# Fitting a helical minibinder to a Helicobacter thioredoxin-like protein

This site mixes hydrophobic and aromatic side chains with charges of both signs. A binder must cover the nonpolar surface while giving nearby polar groups either a partner or access to water. The target is a thioredoxin-like fold domain-containing protein from Helicobacter, and the binder has 77 residues in three helices. All structures and binding outcomes here are computed predictions, with no affinity measurements behind them.

Target: MNKVFKKSLSIAILGFCCVMSGCKDGNISISDGEQSTKELDTKLENIDVAGYKGLEDIISNNVRIESDSKPIMLIFGVNNCKYCEILKQDMRDNQKLHDFIKDNFVTYYVNTSYSKTHEVAYMQKSLKSDDLARYYGAVKTPLIIWLESDGTRILKLDGYDPNYFNAMLQFVKNKGYGDEKNSEKRMAMFIEQYTQGKLNF

Starting binder: NKKKLKKKRKKLEKQLKKLQKNFNKYYKKSSKQAKKNGQSHEQLLQDPDFKKYMFAHFRENEKLMKELEEVMEQLLQ

Predicted structure:
């Protein structure tokens, strides 16, 4: 009973998060030097990694976004994003959630407050954090994108709702989309399974 | 040219932001009404009017994301 009404509260929070996502703290000027760019990327990577302290065993700090077979989970965030921090804290505090993500996903946290370079294997391109976020339409944060290892999008979650997040993890892990390739039909399959109580975490 | 592509990218980003804002408003209003009516969240997701709006939203969101992806692929060449 109470779990259902928590979802309604999360919707109000999503609207608030949209306002917060317009503010980017810690924006660091990017110099035009090639060697200077590498040094800046290293410093920004270290600052970014500090932002997910306690999650180092599930959030990859590898500049290469790649998976052999596990689905990829991309989490787009920004500094001073309340629901980005709640998402990260839930992953720290909930041992079952933490272990489930660790075992079943290759996870990356893309903080758009910093402009570091990502090697996106399934695109055969290197992208700055801002461009990667733009590519996936991250007009607000958090945005969570699940991908097959070849980069095909499985699902997305705009904003953070713990019940949808947990159910979506189950859906992706269990390949609830089967052989379906169409994103709209995949979402329809998720909603159907969710409402049937098949995606209990 | 790049200037036209960047303008199109910004327009698509504005459209996507507005689409998401409108859905959030609709979802919030529908959730409050469902609570008032004693409906579960699962019952709301199965409501024909809510489903119709939700899938229209998802379809338009996917359209905008694909257009944005195409613009970004050209900008990143």
């Amino acid at each position: 009973m109470n779990k259902v009404f928590k979802k309604s509260l999360s919707i109000a929070i999503l609207g608030f998060c949209c306002v917060m996502s317009g503010c980017k703290d810690g924006n660091i000027s990017i110099s035009d030097g090639e060697q200077s760019t590498k040094e800046l990327d290293t410093k920004l990577e270290n600052i970014d990694v500090a932002g997910y302290k306690g999650l180092e065993d599930i959030i990859s700090n590898n500049v290469r976004i790649e998976s052999d077979s596990k689905p990829i989970m991309l989490i787009f965030g920004v500094n001073n994003c309340k629901y980005c921090e709640i998402l990260k804290q839930d992953m720290r505090d909930n041992q079952k959630l933490h272990d489930f993500i660790k075992d079943n996903f290759v996870t990356y946290y893309v903080n758009t407050s910093y402009s570091k370079t990502h090697e996106v294997a399934y695109m055969q391109k290197s992208l700055k954090s801002d461009d990667l976020a733009r590519y996936y339409g991250a007009v607000k944060t958090p945005l969570i994108i699940w991908l097959e290892s070849d980069g095909t999008r499985i699902l997305k979650l705009d904003g953070y709702d713990p019940n949808y997040f947990n159910a979506m993890l189950q859906f992706v892990k269990n390949k609830g989309y089967g052989d379906e390739k169409n994103s709209e039909k995949r979402m329809a399959m998720f909603i159907e399974q969710y409402t049937q109580g098949k995606l209990n975490f | 040219n790049k200037k036209k592509l960047k303008k199109k990218r910004k327009k698509l980003e504005k459209q996507l932001k507005k689409l998401q804002k409108n859905f959030n408003k609709y979802y919030k209003k529908s959730s409050k009404q469902a609570k008032k009516n004693g409906q579960s969240h699962e019952q709301l997701l199965q409501d024909p009017d809510f489903k119709k709006y939700m899938f229209a939203h998802f379809r338009e969101n996917e359209k905008l994301m694909k257009e944005l992806e195409e613009v970004m692929e050209q900008l990143l060449q």

Initially, binder helix 1 lies along target R134, V139 and D158, and helix 2 meets Y164 and Y194. Helix 3 runs from the target's hydrophobic M187, A188 and I191, past the charged E184, R153 and K156, to Y135 and L127. Throughout, residues numbered above 77 are the target's, and the others named are the binder's. The starting design is the first running best.

## Y27H/E62I

Y27H/E62I is predicted to be neutral and is not kept. H27 hydrogen-bonds to Y164, which the tyrosine only grazed. I62 gives up the salt bridge to R153 but rests against E184 and M187 as well as S183. The new contacts may offset the lost charge pair.

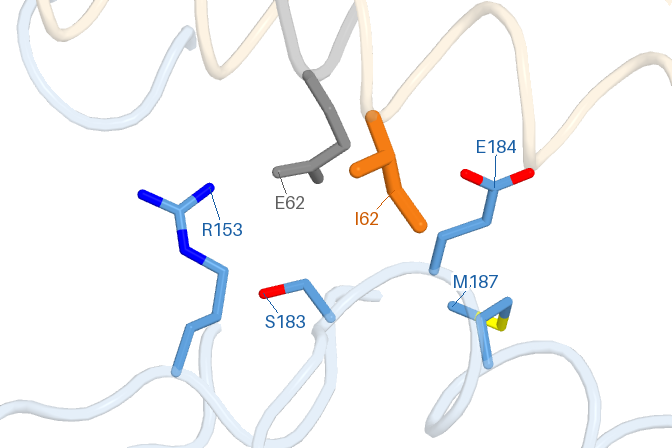
E62I, with the old side chain in gray, the new one in orange and target R153, S183, E184 and M187 in blue. Each close-up shows one of several predicted models, with close polar atoms joined by dashes; the text goes by what most predictions agree on, which may be fewer bonds.

## H41N/L76A

With H41N/L76A, the modelled interface deteriorates sharply. H41 had hydrogen-bonded to Y164, and L76 had covered L127 and D131. The mutant cannot be placed reliably, so its contacts are unknown. Shrinking both side chains plausibly loosens opposite ends of the interface.

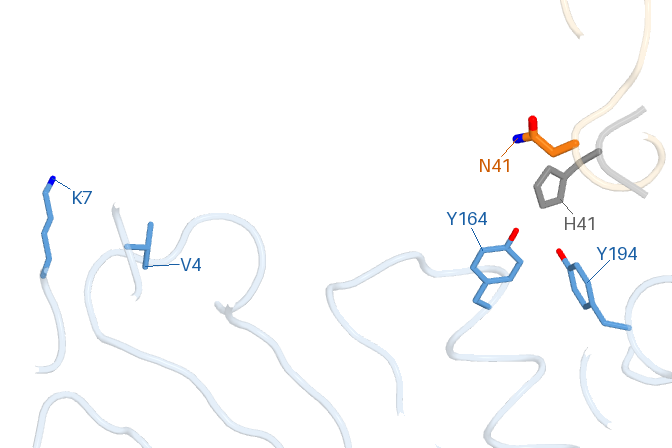
H41N, shown with target residues including Y164 and Y194.

## N24S/R59M

N24S/R59M is a better predicted binder and becomes the running best. R59 had formed a salt bridge with E184; M59 instead lies on M187 and A188, a natural setting for a flexible nonpolar chain. S24 loses a marginal contact with K140. Elsewhere, Y27 engages D161 and Y164, while M54 leaves I191. Hydrophobic packing may explain the gain, though neither mutation is tested alone.

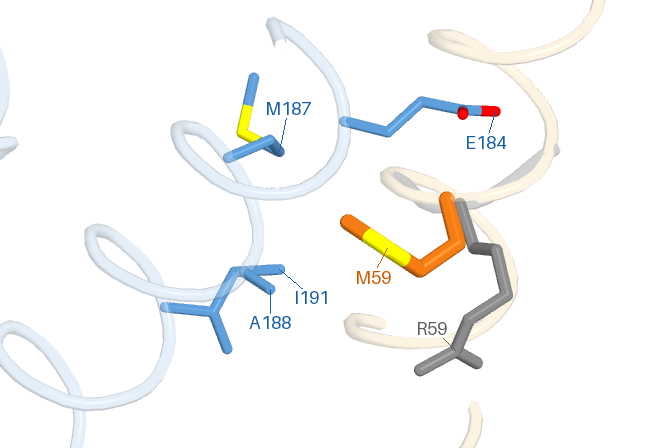
R59M near target E184, M187, A188 and I191, with the old binder laid onto the new pose.

## F55W/N61Y

Predicted binding is greatly reduced by F55W/N61Y. W55 keeps the phenylalanine's contact with I191 but loses A188. Y61 leans against K156 and D158 without the hydrogen bonds that N61 made to them. Covering these charges without satisfying them could be costly, as could the added bulk.

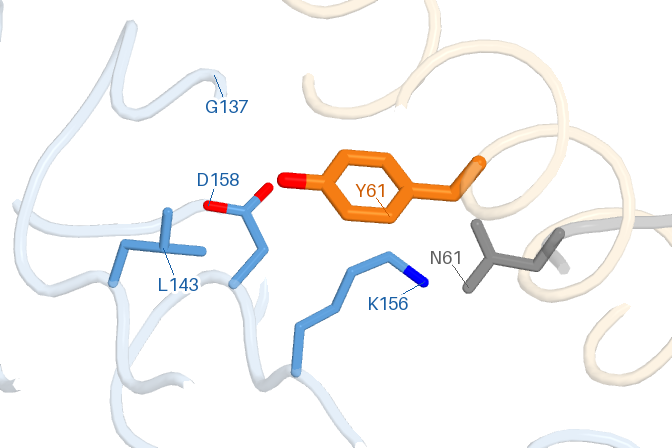
N61Y beside target G137, L143, K156 and D158.

## L16I/E62N

L16I/E62N is a much poorer predicted binder. I16 touches V139 as leucine did. N62 retains a hydrogen bond to S183 but loses the R153 salt bridge and the packing against E184 and M187. Isoleucine was tolerated here earlier without the bridge, so lost packing may matter more than lost charge. Both new residues also favor helices less than those they replace.

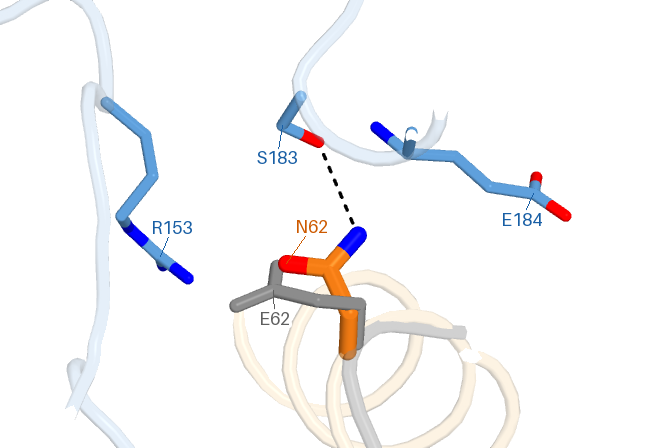
E62N near target R153, S183 and E184, with the old binder superimposed on the new pose.

## R9V/L76W

R9V/L76W is predicted to be deleterious. V9 removes a positive charge near R134, but also most of the contact with it. W76 reaches M123 and Y135 while giving up leucine's D131 contact and backbone hydrogen bond to K125. Far away, Y27 lets go of D161, suggesting that the binder sits differently.

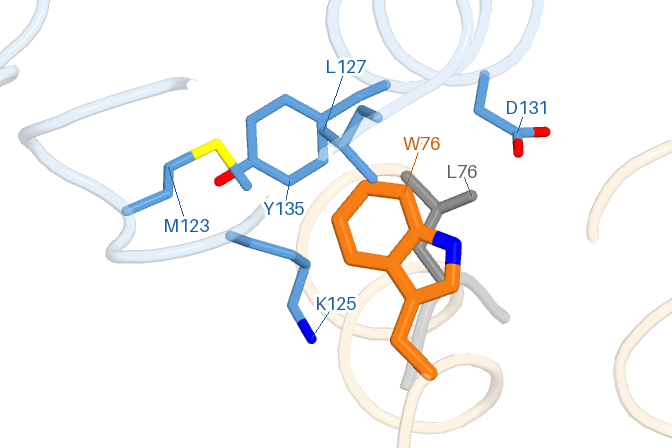
L76W among target M123, K125, L127, D131 and Y135.

## K63L/E69G

The modelled interface deteriorates severely with K63L/E69G. Position 63 only brushes E184 as either residue. E69, however, had rested on Y135 and paired with R153, whereas glycine hardly reaches the ring and cannot form the bridge. Glycine also destabilizes helices, making it the likelier cause.

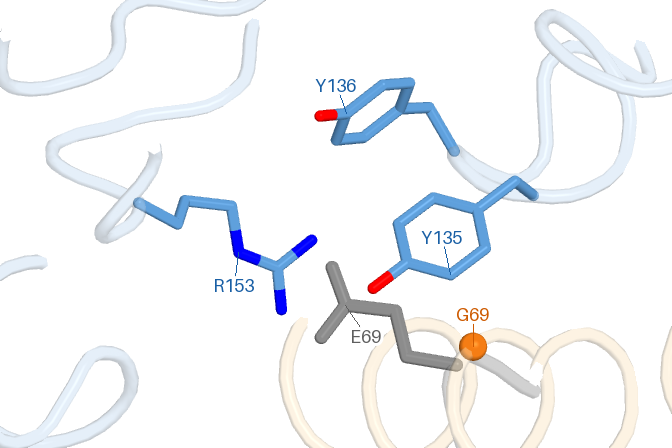
E69G beside target Y135, Y136 and R153.

## H41Y/M72Y

H41Y/M72Y greatly reduces predicted binding. Y41 preserves the N163 contact and Y194 hydrogen bond that histidine makes in the running best. Y72 stays on Y135 but trades methionine's R134 contact for a hydrogen bond to D131. These exchanges do not readily explain so large a drop, although E62 also slips off M187.

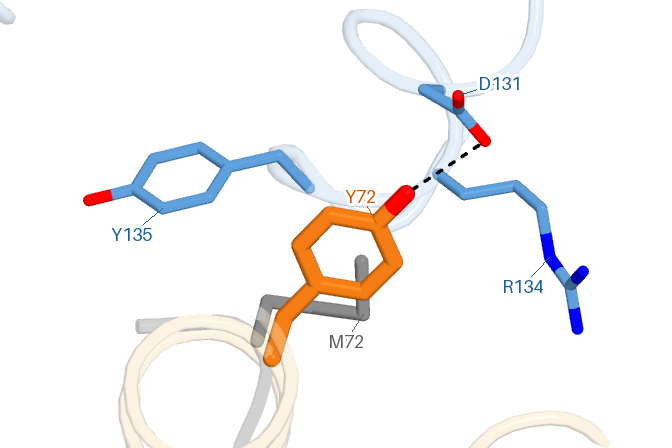
M72Y with target D131, R134 and Y135.

## E13K/F55M

E13K/F55M is predicted to be strongly deleterious. K13 still meets V139, and M55 still meets A188 and I191, so the contacts offer little explanation. The charge reversal may be unwelcome near a target stretch bearing R134 and K140, or methionine may fill the space less well than a rigid ring.

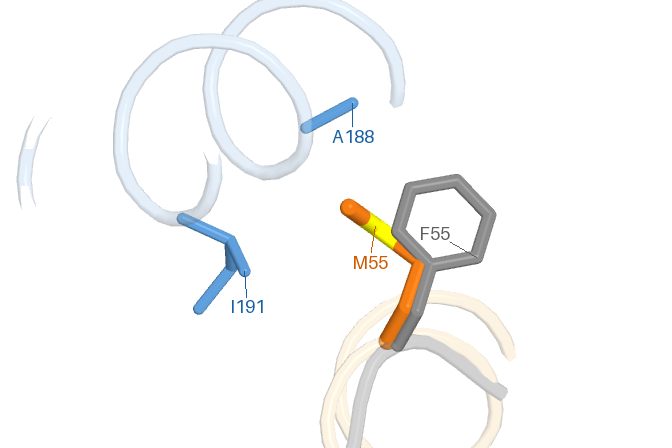
F55M against target A188 and I191, with the old binder laid onto the new pose.

## Q20I/K66D

With Q20I/K66D, the modelled interface improves, and this mutant becomes the running best. I20 stays against D158 without glutamine's hydrogen bond. D66 exchanges lysine's salt bridge to E184 for one to R153 and hydrogen-bonds to S183, which may outweigh repulsion from E184. F58 also gains M168, and L16 gains G137. Either mutation could be responsible.

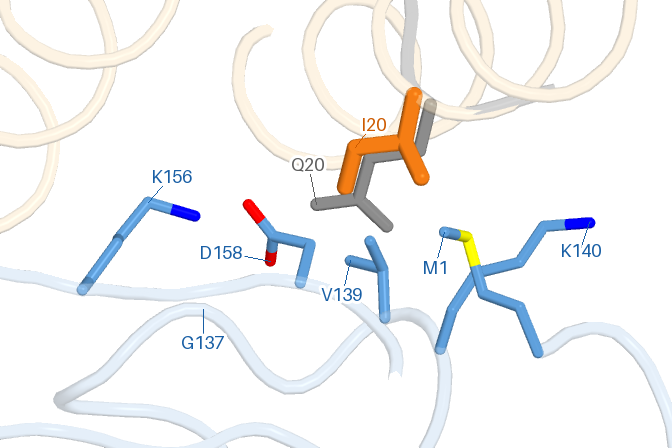
Q20I with target residues including V139, K140, K156 and D158.

## F23Y/E42M

Predicted binding is essentially unchanged by F23Y/E42M, so the running best stands. Y23 hydrogen-bonds to Y164, which phenylalanine scarcely reached, and M42 touches G197, whereas glutamate had no stable partner. Extra contacts need not help, perhaps because they only repay the cost of displacing water and ordering side chains.

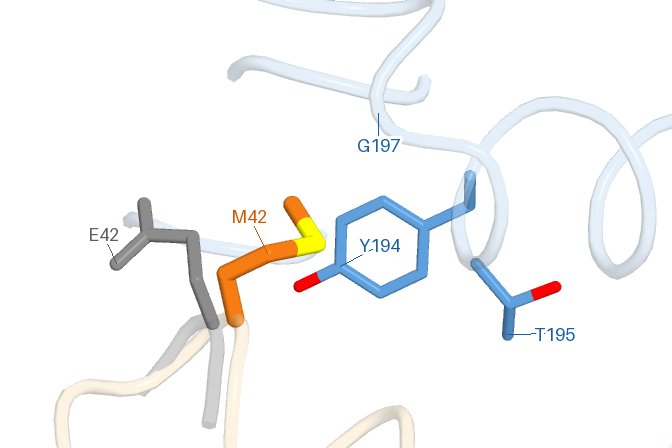
E42M near target Y194, T195 and G197.

## D66E/L76F

D66E/L76F is predicted to be neutral and is set aside. E66 loses the R153 bridge, keeps the S183 hydrogen bond and adds one to the backbone of E184. F76 preserves leucine's contacts, including the backbone hydrogen bond to K125, and adds D131. Both positions appear to accept a chemically similar residue.

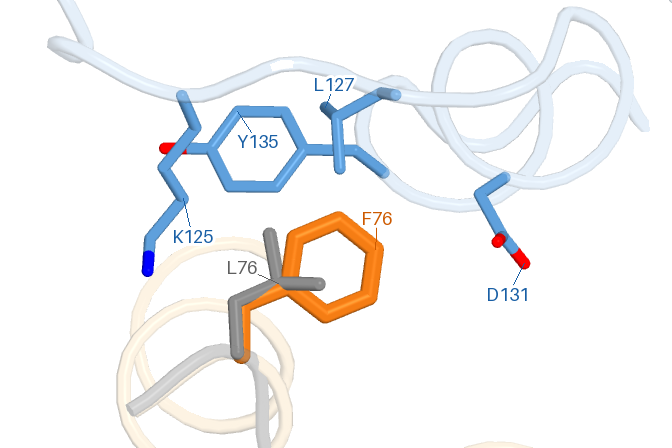
L76F among target K125, L127, D131 and Y135.

## I20H/E69W

I20H/E69W is a poorer predicted binder. H20 adds K140 to the existing D158 contact. W69 spreads over M123, Y135 and Y136 but sacrifices the R153 salt bridge, while Y27 disengages from D161 and Y164. Together with the glycine mutant, this suggests that glutamate at 69 offers something bulk cannot replace.

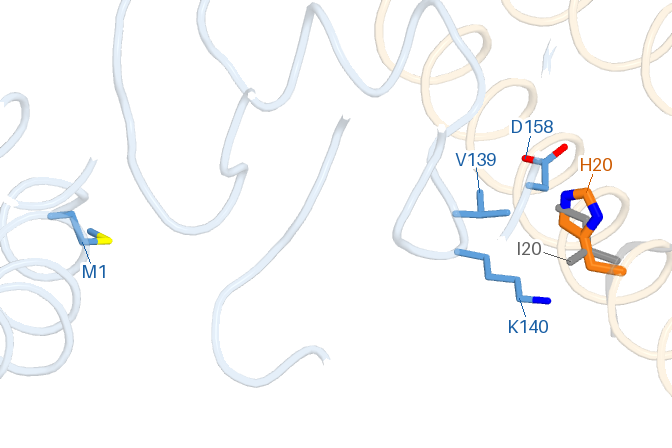
I20H with target residues including V139, K140 and D158.

## F58M/E62P

Predicted binding is sharply reduced with F58M/E62P. F58 had nestled among Y164, M168, M187 and I191, and E62 had paired with R153. No trustworthy bound arrangement emerges for the mutant. Proline probably disrupts helix 3, and losing the aromatic ring may compound the damage.

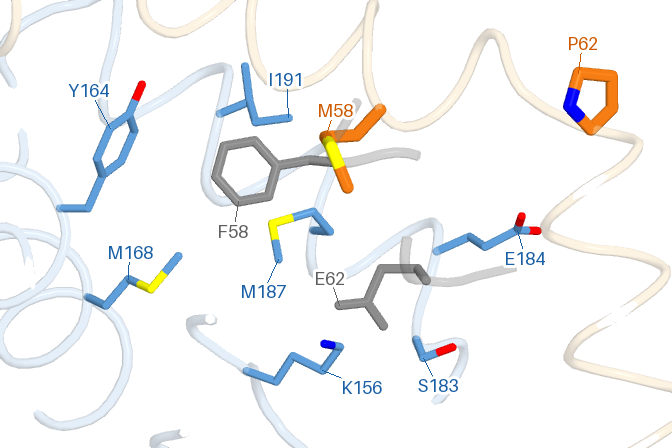
F58M/E62P laid onto the earlier design's pose, with target residues including Y164, M168, E184, M187 and I191.

## I20K/M54L

I20K/M54L makes a far poorer predicted binder. K20 keeps isoleucine's D158 contact and adds K140, without forming a salt bridge. M54 had rested on Y164, whereas the branched L54 only skims Y164, I191 and T195. Lost reach at 54, or lysine's proximity to the positive K140, could account for the decline.

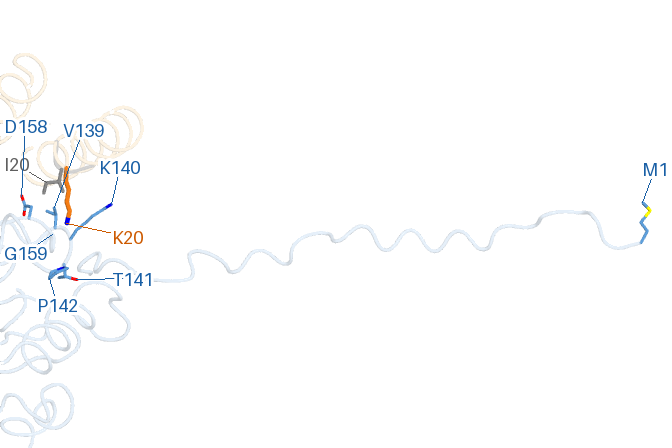
I20K with target residues including V139, K140, D158 and G159.

## R9E/K17Y

R9E/K17Y leaves predicted binding about unchanged and is not carried forward. E9 turns a like-charge encounter with R134 into a salt bridge, and Y17 lies on V139 and K140 as lysine did. A charge pair at the edge of an interface may be worth little when water competes for both partners.

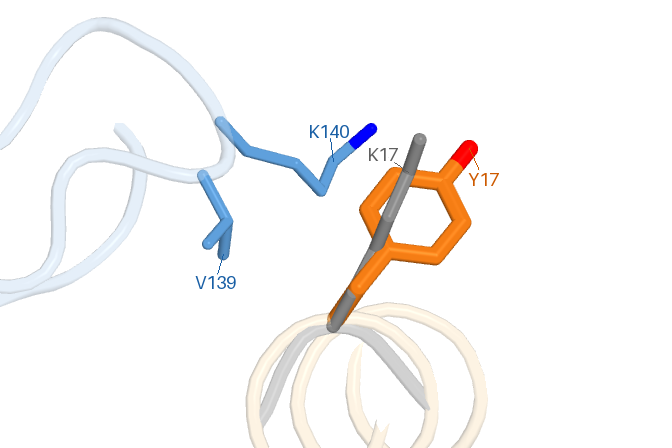
K17Y against target V139 and K140.

## I20K/F23Y

I20K/F23Y is predicted to be neutral, leaving the running best in place. K20 adds a hydrogen bond to the backbone of D158, and Y23 again gains one to Y164, while L16 loses G137 and V139. Lysine's acceptability here points toward M54L as the earlier liability, although Y23 could be compensating.

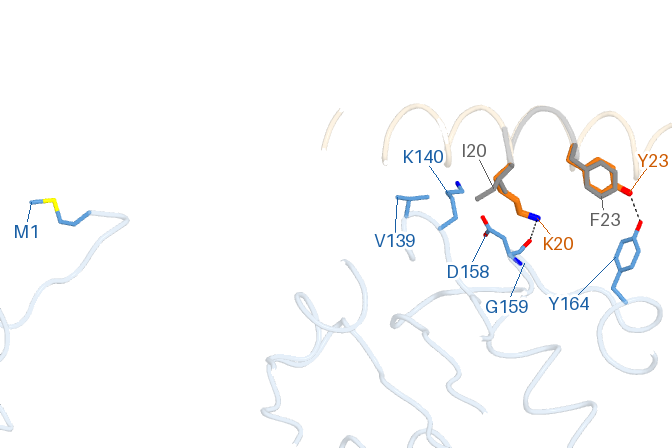
I20K/F23Y with target residues including K140, D158 and Y164.

## The final design: Q20I/N24S/R59M/K66D

The best design overall combines N24S/R59M with Q20I/K66D. It is a better predicted binder than the start, with a confidently modelled interface.

Final binder: NKKKLKKKRKKLEKQLKKLIKNFSKYYKKSSKQAKKNGQSHEQLLQDPDFKKYMFAHFMENEKLMDELEEVMEQLLQ

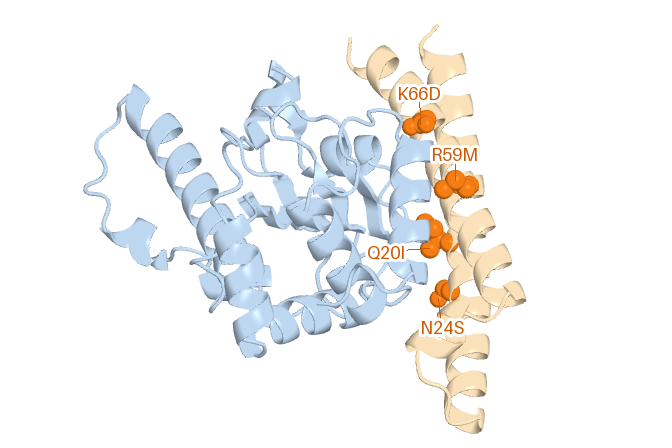
The final complex, with the target in pale blue, the binder in pale orange and the side chains of Q20I/N24S/R59M/K66D as orange spheres.

## What this target wants from a binder

Because mutations come in pairs, preferences at single positions are inferences. The predictions favor a hydrophobic face on helix 3, with phenylalanines at 55 and 58 and methionines at 54 and 59 covering target Y164, M168, M187, A188 and I191. Beside it, they favor a small hydrogen-bonding residue at 61 for K156 and D158, and acidic residues at 62, 66 and 69 around R153. The bridges from 62 and 66 each appear dispensable when other contacts take their place.

Toward the edges, the predictions favor keeping histidine at 41, methionine at 72, and leucine or phenylalanine at 76. Helix 1 seems more permissive: isoleucine at 20 sits acceptably against D158, and new polar contacts from 9 or 23 bring no evident gain.

They argue against glycine or proline within helix 3, against bulkier aromatics at 41, 55, 61, 69 or 72, and against alanine or tryptophan at 76.